A minibinder against TsaE

TsaE is a bacterial protein required for the biosynthesis of threonylcarbamoyladenosine, a modified nucleoside in tRNA. The site considered here is a strand with backbone groups free for pairing, flanked by a loop bearing hydrophobic side chains and by helices rich in glutamate.

Target sequence: METAAEWSFDSTSEADTRRLGALLAAQLVPGTVIALNGNLGAGKTRLVQAISAALGVDPSEVNSPTFVLVQEYEGQLPLYHFDTYRLKDTDEFLELGADELLYAEGVCLIEWAEKVSEVLPRDVLQITITHASETARRFEFSGLGPRSAKIIAALKTIG

Starting minibinder, 65 residues: QSKLRTARLLLPFANSPLGRSITIYIYAFDDPEDRKMQIAQLEEIAKLVTPEAQEKIRKVIEQIQ

Predicted structure:
Amino acid sequence: METAAEWSFDSTSEADTRRLGALLAAQLVPGTVIALNGNLGAGKTRLVQAISAALGVDPSEVNSPTFVLVQEYEGQLPLYHFDTYRLKDTDEFLELGADELLYAEGVCLIEWAEKVSEVLPRDVLQITITHASETARRFEFSGLGPRSAKIIAALKTIG
Amino acid sequence: QSKLRTARLLLPFANSPLGRSITIYIYAFDDPEDRKMQIAQLEEIAKLVTPEAQEKIRKVIEQIQ
Repeated sequence: METAAEWSFDSTSEADTRRLGALLAAQLVPGTVIALNGNLGAGKTRLVQAISAALGVDPSEVNSPTFVLVQEYEGQLPLYHFDTYRLKDTDEFLELGADELLYAEGVCLIEWAEKVSEVLPRDVLQITITHASETARRFEFSGLGPRSAKIIAALKTIG
Repeated sequence: QSKLRTARLLLPFANSPLGRSITIYIYAFDDPEDRKMQIAQLEEIAKLVTPEAQEKIRKVIEQIQ
């Protein structure tokens, strides 16, 4: 069995996280799906803000859609920002029409994606964010699908 | 007001020189406390958008309550 492509990035500042967002944004193509994993306050929304800014969205307009569920931003690519934290199950996720967005021509950014993992496409870029200290975060990337592996390979070359 | 189940709202930002918008996709929660928090988040979004978009948000809030 093929193992997942993997890469990690350590951030010690908001500027480091903005740099990571810009590096990642440069590799995103239509149809990319990103699962953002990490505890509350780990930096999932901050990474979404950084990616969005690099794609031309004002980051002050980006917040977590915990109770709205999906927010779509107009960047160089459409950005579909999901938060599944309050969803009961995958049926509620599908009732929103989320499957249409997952297979559309934008980029899906899914906070708390574990809850809906069974309905995500196979090619998902997984990003796990953990605290290294009060101000430091580790971003761990993994992906089994060809699109995610290509993104990770490019990040290894640049970062 | 029986049952807003889902809604999709295109909401232009009030202070966007480029005329940018946010589109939100709402699933009305069954749990009353989650619904209350949903209304609170919609009210925060309303602060960022045009008066016409604020009215769209107000109507959705009425349908959720």

In the starting complex, the binder's second strand lies alongside the target strand, with backbone hydrogen bonds from binder T23 to target E72 and from binder Y25 to target V70. The binder's first helix covers the target loop around F67 and V68. All structures here are computed, and the effect of each replacement is likewise inferred from a predicted score for the interface, not measured.

1. Replacing a tyrosine in the binder's second strand, Y27L, gives a mutant that comes out far behind the starting design in the prediction. Y27 rests against target L69, E92 and L96. The leucine mutant cannot be placed on the target with confidence, so its contacts are unknown. A shorter, branched side chain may be unable to span this surface, and the tyrosine stays.

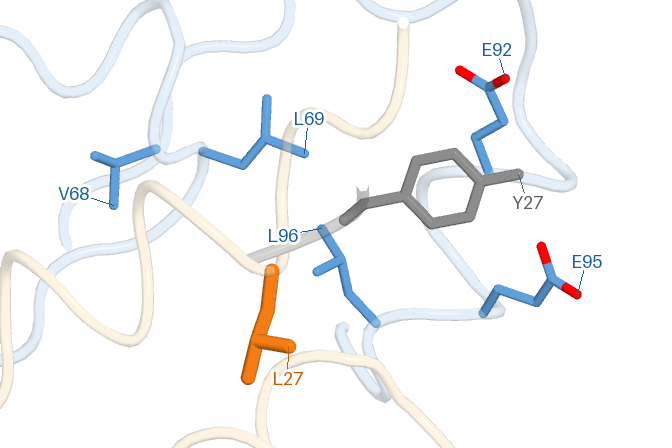
Y27L laid onto the starting design's pose, with the old side chain in gray, the new one in orange and target V68, L69, E92, E95 and L96 in blue. The close-ups each come from a single predicted structure, whose polar contacts are dashed; the text goes by what most predictions agree on, which may be fewer bonds.

2. The mutant I22W, altered earlier in the same strand, is inferior by the score. Binder I22 lies against target Q71 and Y73, whereas the tryptophan version yields no reliable arrangement of the complex. The bulky indole may be hard to accommodate where the strands meet. The starting design remains the best so far.

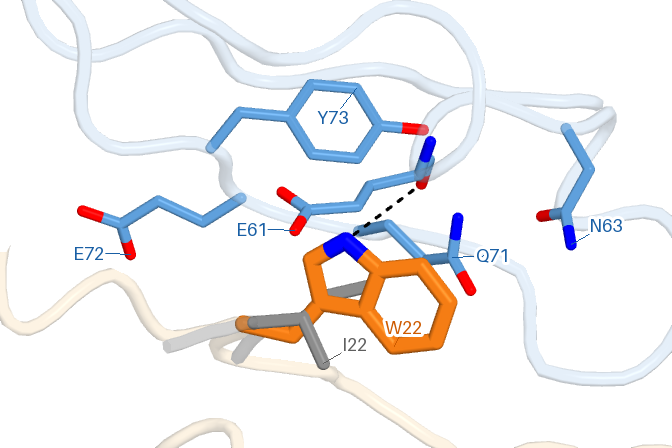
I22W with target E61, N63, Q71, E72 and Y73.

3. The predicted effect of F13L, in a binder loop, is strongly positive. Both phenylalanine and leucine touch target E61, so the direct contact does little to explain the gain. Elsewhere, binder R20 now leans on target E74, and binder S21 forms a backbone hydrogen bond to the same residue. Leucine may let the loop and the start of the strand settle more closely on the target. F13L is carried forward.

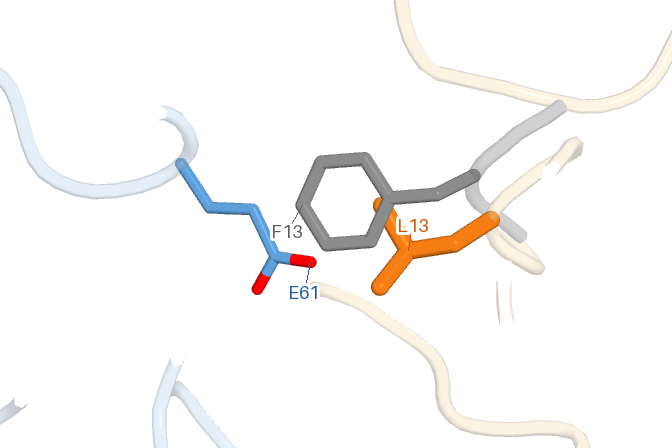
F13L beside target E61.

4. Y25E, in the binder's pairing strand, comes out behind the best design so far in the prediction. The tyrosine covers target V70, L96 and L101 and forms a hydrogen bond with E72. Glutamate keeps the backbone pairing and the contact with V70, but gives up both leucines and brings its negative charge close to E72. Lost hydrophobic contact and charge repulsion probably both contribute, and the replacement is dropped.

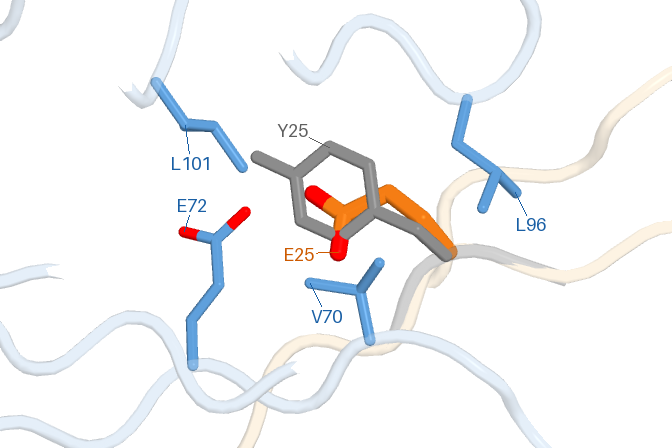
Y25E with target V70, E72, L96 and L101.

5. At the same position, Y25R is superior by the score. Arginine preserves the tyrosine's backbone pairing and its contacts with target V70, L96 and L101. It also forms salt bridges with target E72 and E100 and a hydrogen bond to the backbone of L96. A long aliphatic stem ending in a positive charge appears to suit this hydrophobic patch with its acidic rim, even though binder R5 and T6 lose their contacts with target E95. Y25R joins F13L in the best design so far.

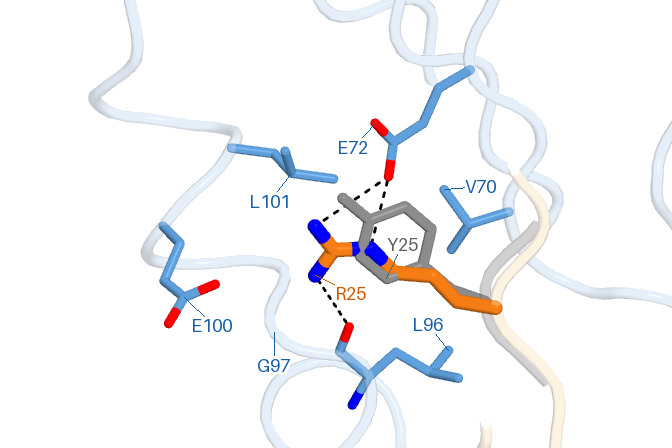
Y25R with target V70, E72, L96, G97, E100 and L101.

6. I45V, in the binder's first helix, has a strongly negative predicted effect. Isoleucine reaches target V68, while valine, one carbon smaller, only grazes target Q71. Binder L42 picks up contact with V68, but binder R20 loses its hold on target E74. The isoleucine's extra reach seems to matter for seating the helix, and it is retained.

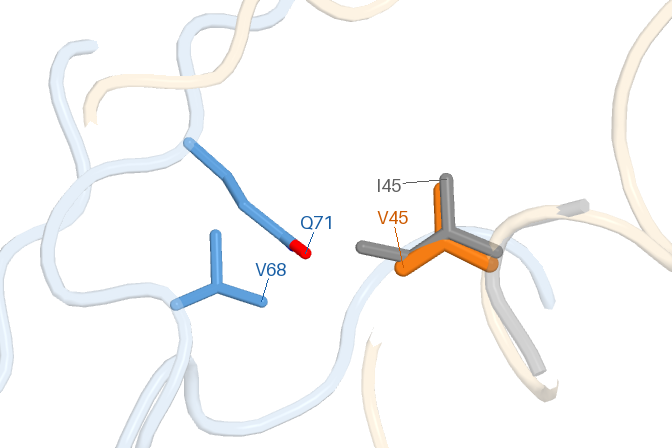
I45V with target V68 and Q71.

7. The loop mutant L13V is inferior by the score and is set aside. Valine still touches target E61, as leucine does. Among several shifts elsewhere, however, the backbone hydrogen bond from binder S21 to target E74 disappears. The shorter side chain, branched nearer the backbone, may position the loop less well.

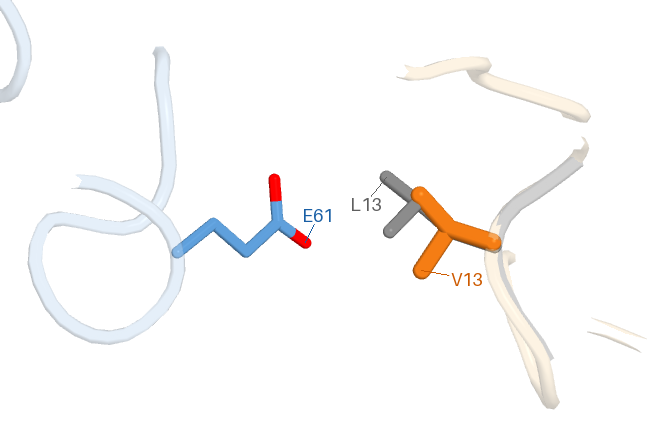
L13V beside target E61.

8. M37F, in the binder's first helix, comes out about level with the best design so far. Methionine and phenylalanine both lie against target F67, and the mutant adds a contact between binder L42 and target V68. Either hydrophobic side chain appears adequate here, with no evident benefit from a second aromatic ring. M37 is kept.

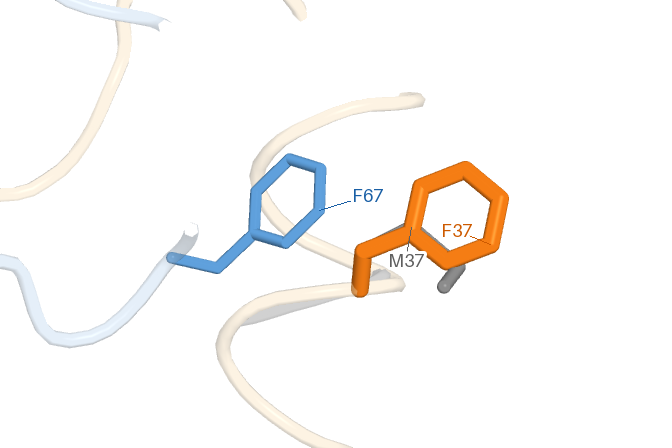
M37F beside target F67.

9. One turn along that helix, Q41L falls far behind in the prediction. The glutamine forms hydrogen bonds to the target backbone at S64, F67 and V68 while touching P65 and V68. Leucine makes hydrophobic contact with F67 and V68, but its side chain cannot form hydrogen bonds. Although this target loop carries nonpolar side chains, its backbone seems to need a polar partner, and the replacement is dropped.

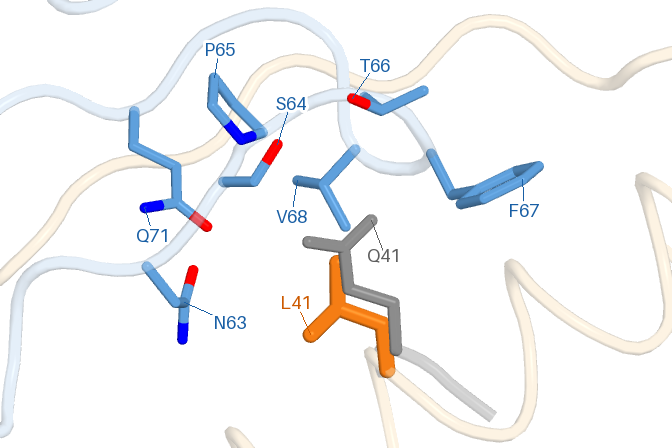
Q41L with target residues N63 through V68, and Q71.

10. For Q41K, the predicted effect is negative. Lysine keeps the hydrogen bond to the backbone of target S64 and the contact with V68, and adds a bond to N63. It loses the bonds to the backbone of F67 and V68. An amide can both donate and accept hydrogen bonds, whereas lysine's ammonium group only donates, which may explain the poorer fit. Binder Q41 stays.

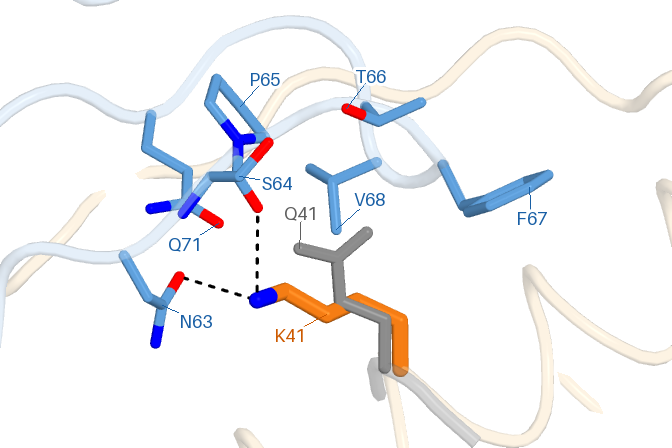
Q41K with target residues N63 through V68, and Q71.

11. F29W, in the loop after the binder's second strand, is inferior by the score. Phenylalanine sits among target F67, L69 and R86. Tryptophan retains L69 and R86 but trades F67 for L87, and nearby contacts are lost, including binder R25 against target L96 and binder I26 against target V68. The larger ring may displace the neighboring strand, and it is not carried forward.

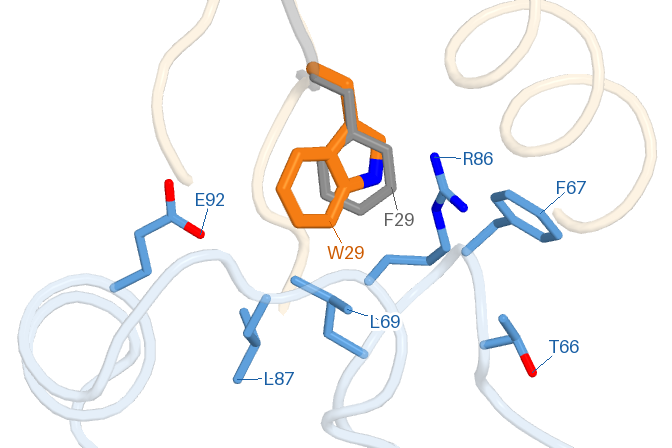
F29W with target T66, F67, L69, R86, L87 and E92.

12. With L13A, the binder comes out far behind in the prediction. Leucine rests against target E61, which alanine scarcely reaches, and binder R20 no longer leans on target E74. Taken with the phenylalanine and valine versions, this suggests that the position needs enough bulk in a particular shape. Leucine remains.

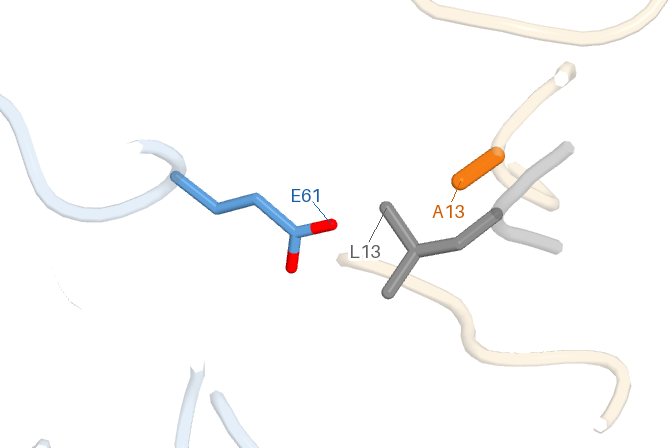
L13A beside target E61.

13. The predicted effect of S21Y, at the start of the binder's second strand, is strongly negative. Serine has a backbone hydrogen bond to target E74, and tyrosine both hydrogen bonds to that residue and lies against it. Next door, however, binder R20 loses its bonds to the backbone of target G56 and E74 and forms a salt bridge with target E61. The added contact probably does not repay this rearrangement, so S21 is kept.

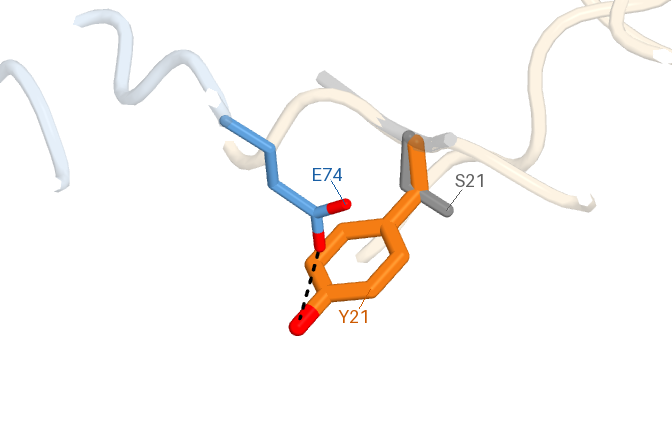
S21Y beside target E74.

14. T23H, farther along the strand, is far inferior by the score and is discarded. Threonine and histidine both pair with the backbone of target E72 and rest against that residue. Elsewhere, binder T6 loses target L96, while the gains include a salt bridge from binder R8 to target E100. These contacts do not explain the large drop, although threonine's general preference for strands may play a part.

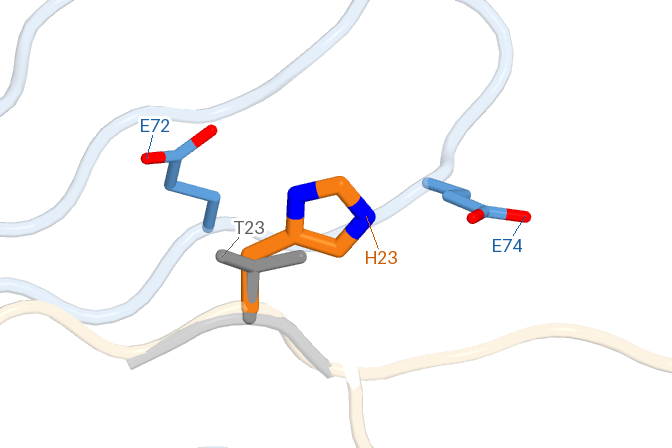
T23H with target E72 and E74.

15. The strand mutant Y27M comes out ahead in the prediction. In the best design so far, the tyrosine touches target L69, L87, E92 and L96 and forms a hydrogen bond with E92. Methionine lies along E92, E95 and L96 of the target helix, and binder R5 regains its salt bridge with E95. A flexible, unbranched chain may follow this surface in a way that leucine cannot, though Y27L is a mutant of the starting design and the comparison is indirect. Y27M is carried forward with F13L and Y25R.

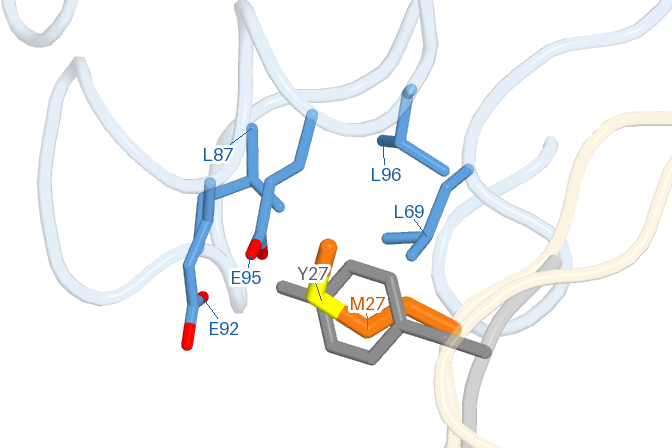
Y27M with target L69, L87, E92, E95 and L96.

16. At the adjacent binder position, I26M leaves the score essentially unchanged. Both side chains contact target V68, suggesting some freedom in hydrophobic shape. The salt bridge between binder D30 and target K88 is lost without an evident net cost. I26 is retained.

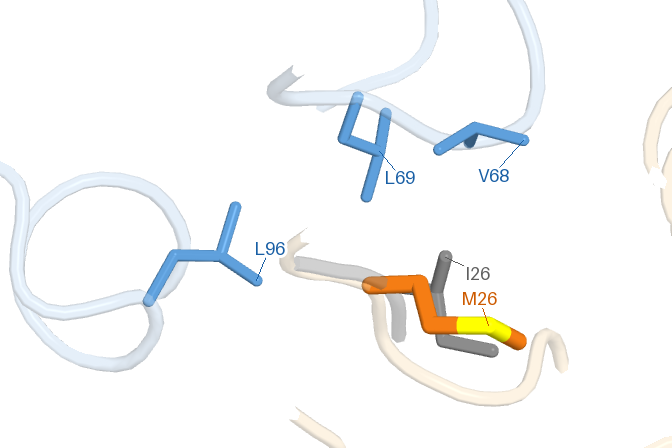
I26M with target V68, L69 and L96.

17. I26Q has a negative predicted effect and is not adopted. Glutamine touches target V68 just as isoleucine does, and binder M27 gains contact with target L69, so the contacts alone do not account for the result. Since the similarly sized methionine is tolerated, the likely cost is that of placing a polar amide against a nonpolar surface.

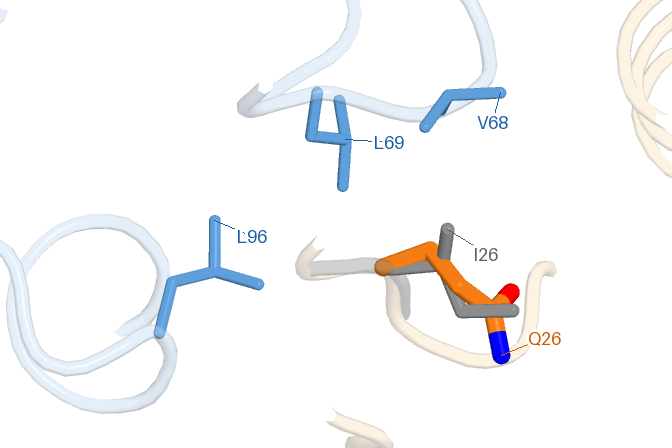
I26Q with target V68, L69 and L96.

The best design overall combines F13L, Y25R and Y27M. It is far superior to the starting design by the score, and its interface is predicted with confidence.

Final sequence: QSKLRTARLLLPLANSPLGRSITIRIMAFDDPEDRKMQIAQLEEIAKLVTPEAQEKIRKVIEQIQ

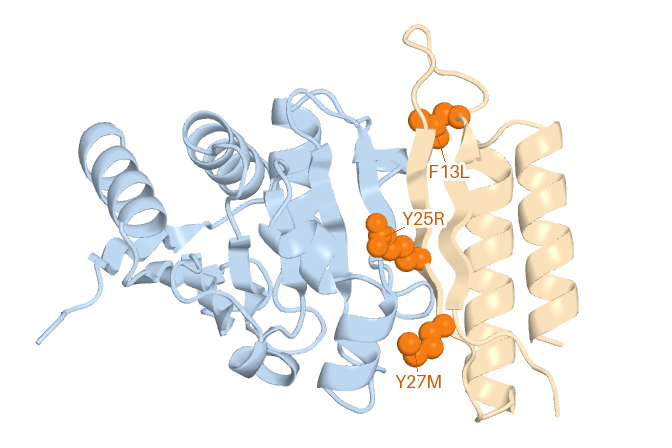
The whole final complex, with the target in pale blue, the binder in pale orange and the side chains changed by F13L, Y25R and Y27M as orange spheres.

Against this site on TsaE, the predictions favor a binder strand that pairs with target V70 and E72 and presents side chains matched to the surface on either side. Binder position 25 does best with arginine, which covers hydrophobic residues while reaching target E72 and E100. Position 27 favors methionine, position 26 a hydrophobic residue such as isoleucine or methionine, and positions 21 to 23 the compact serine, isoleucine and threonine. In the preceding loop, leucine is the preferred fit at binder position 13.

Over the target loop around F67 and V68, the predictions favor glutamine at binder position 41 to bond with the backbone, supported by hydrophobic residues: phenylalanine at 29, methionine or phenylalanine at 37, and isoleucine at 45. They disfavor a negative charge at 25, aromatic rings at 21 to 23, a polar amide at 26, leucine at 27, a larger ring at 29, loss of the amide at 41, and shorter side chains at 13 or 45.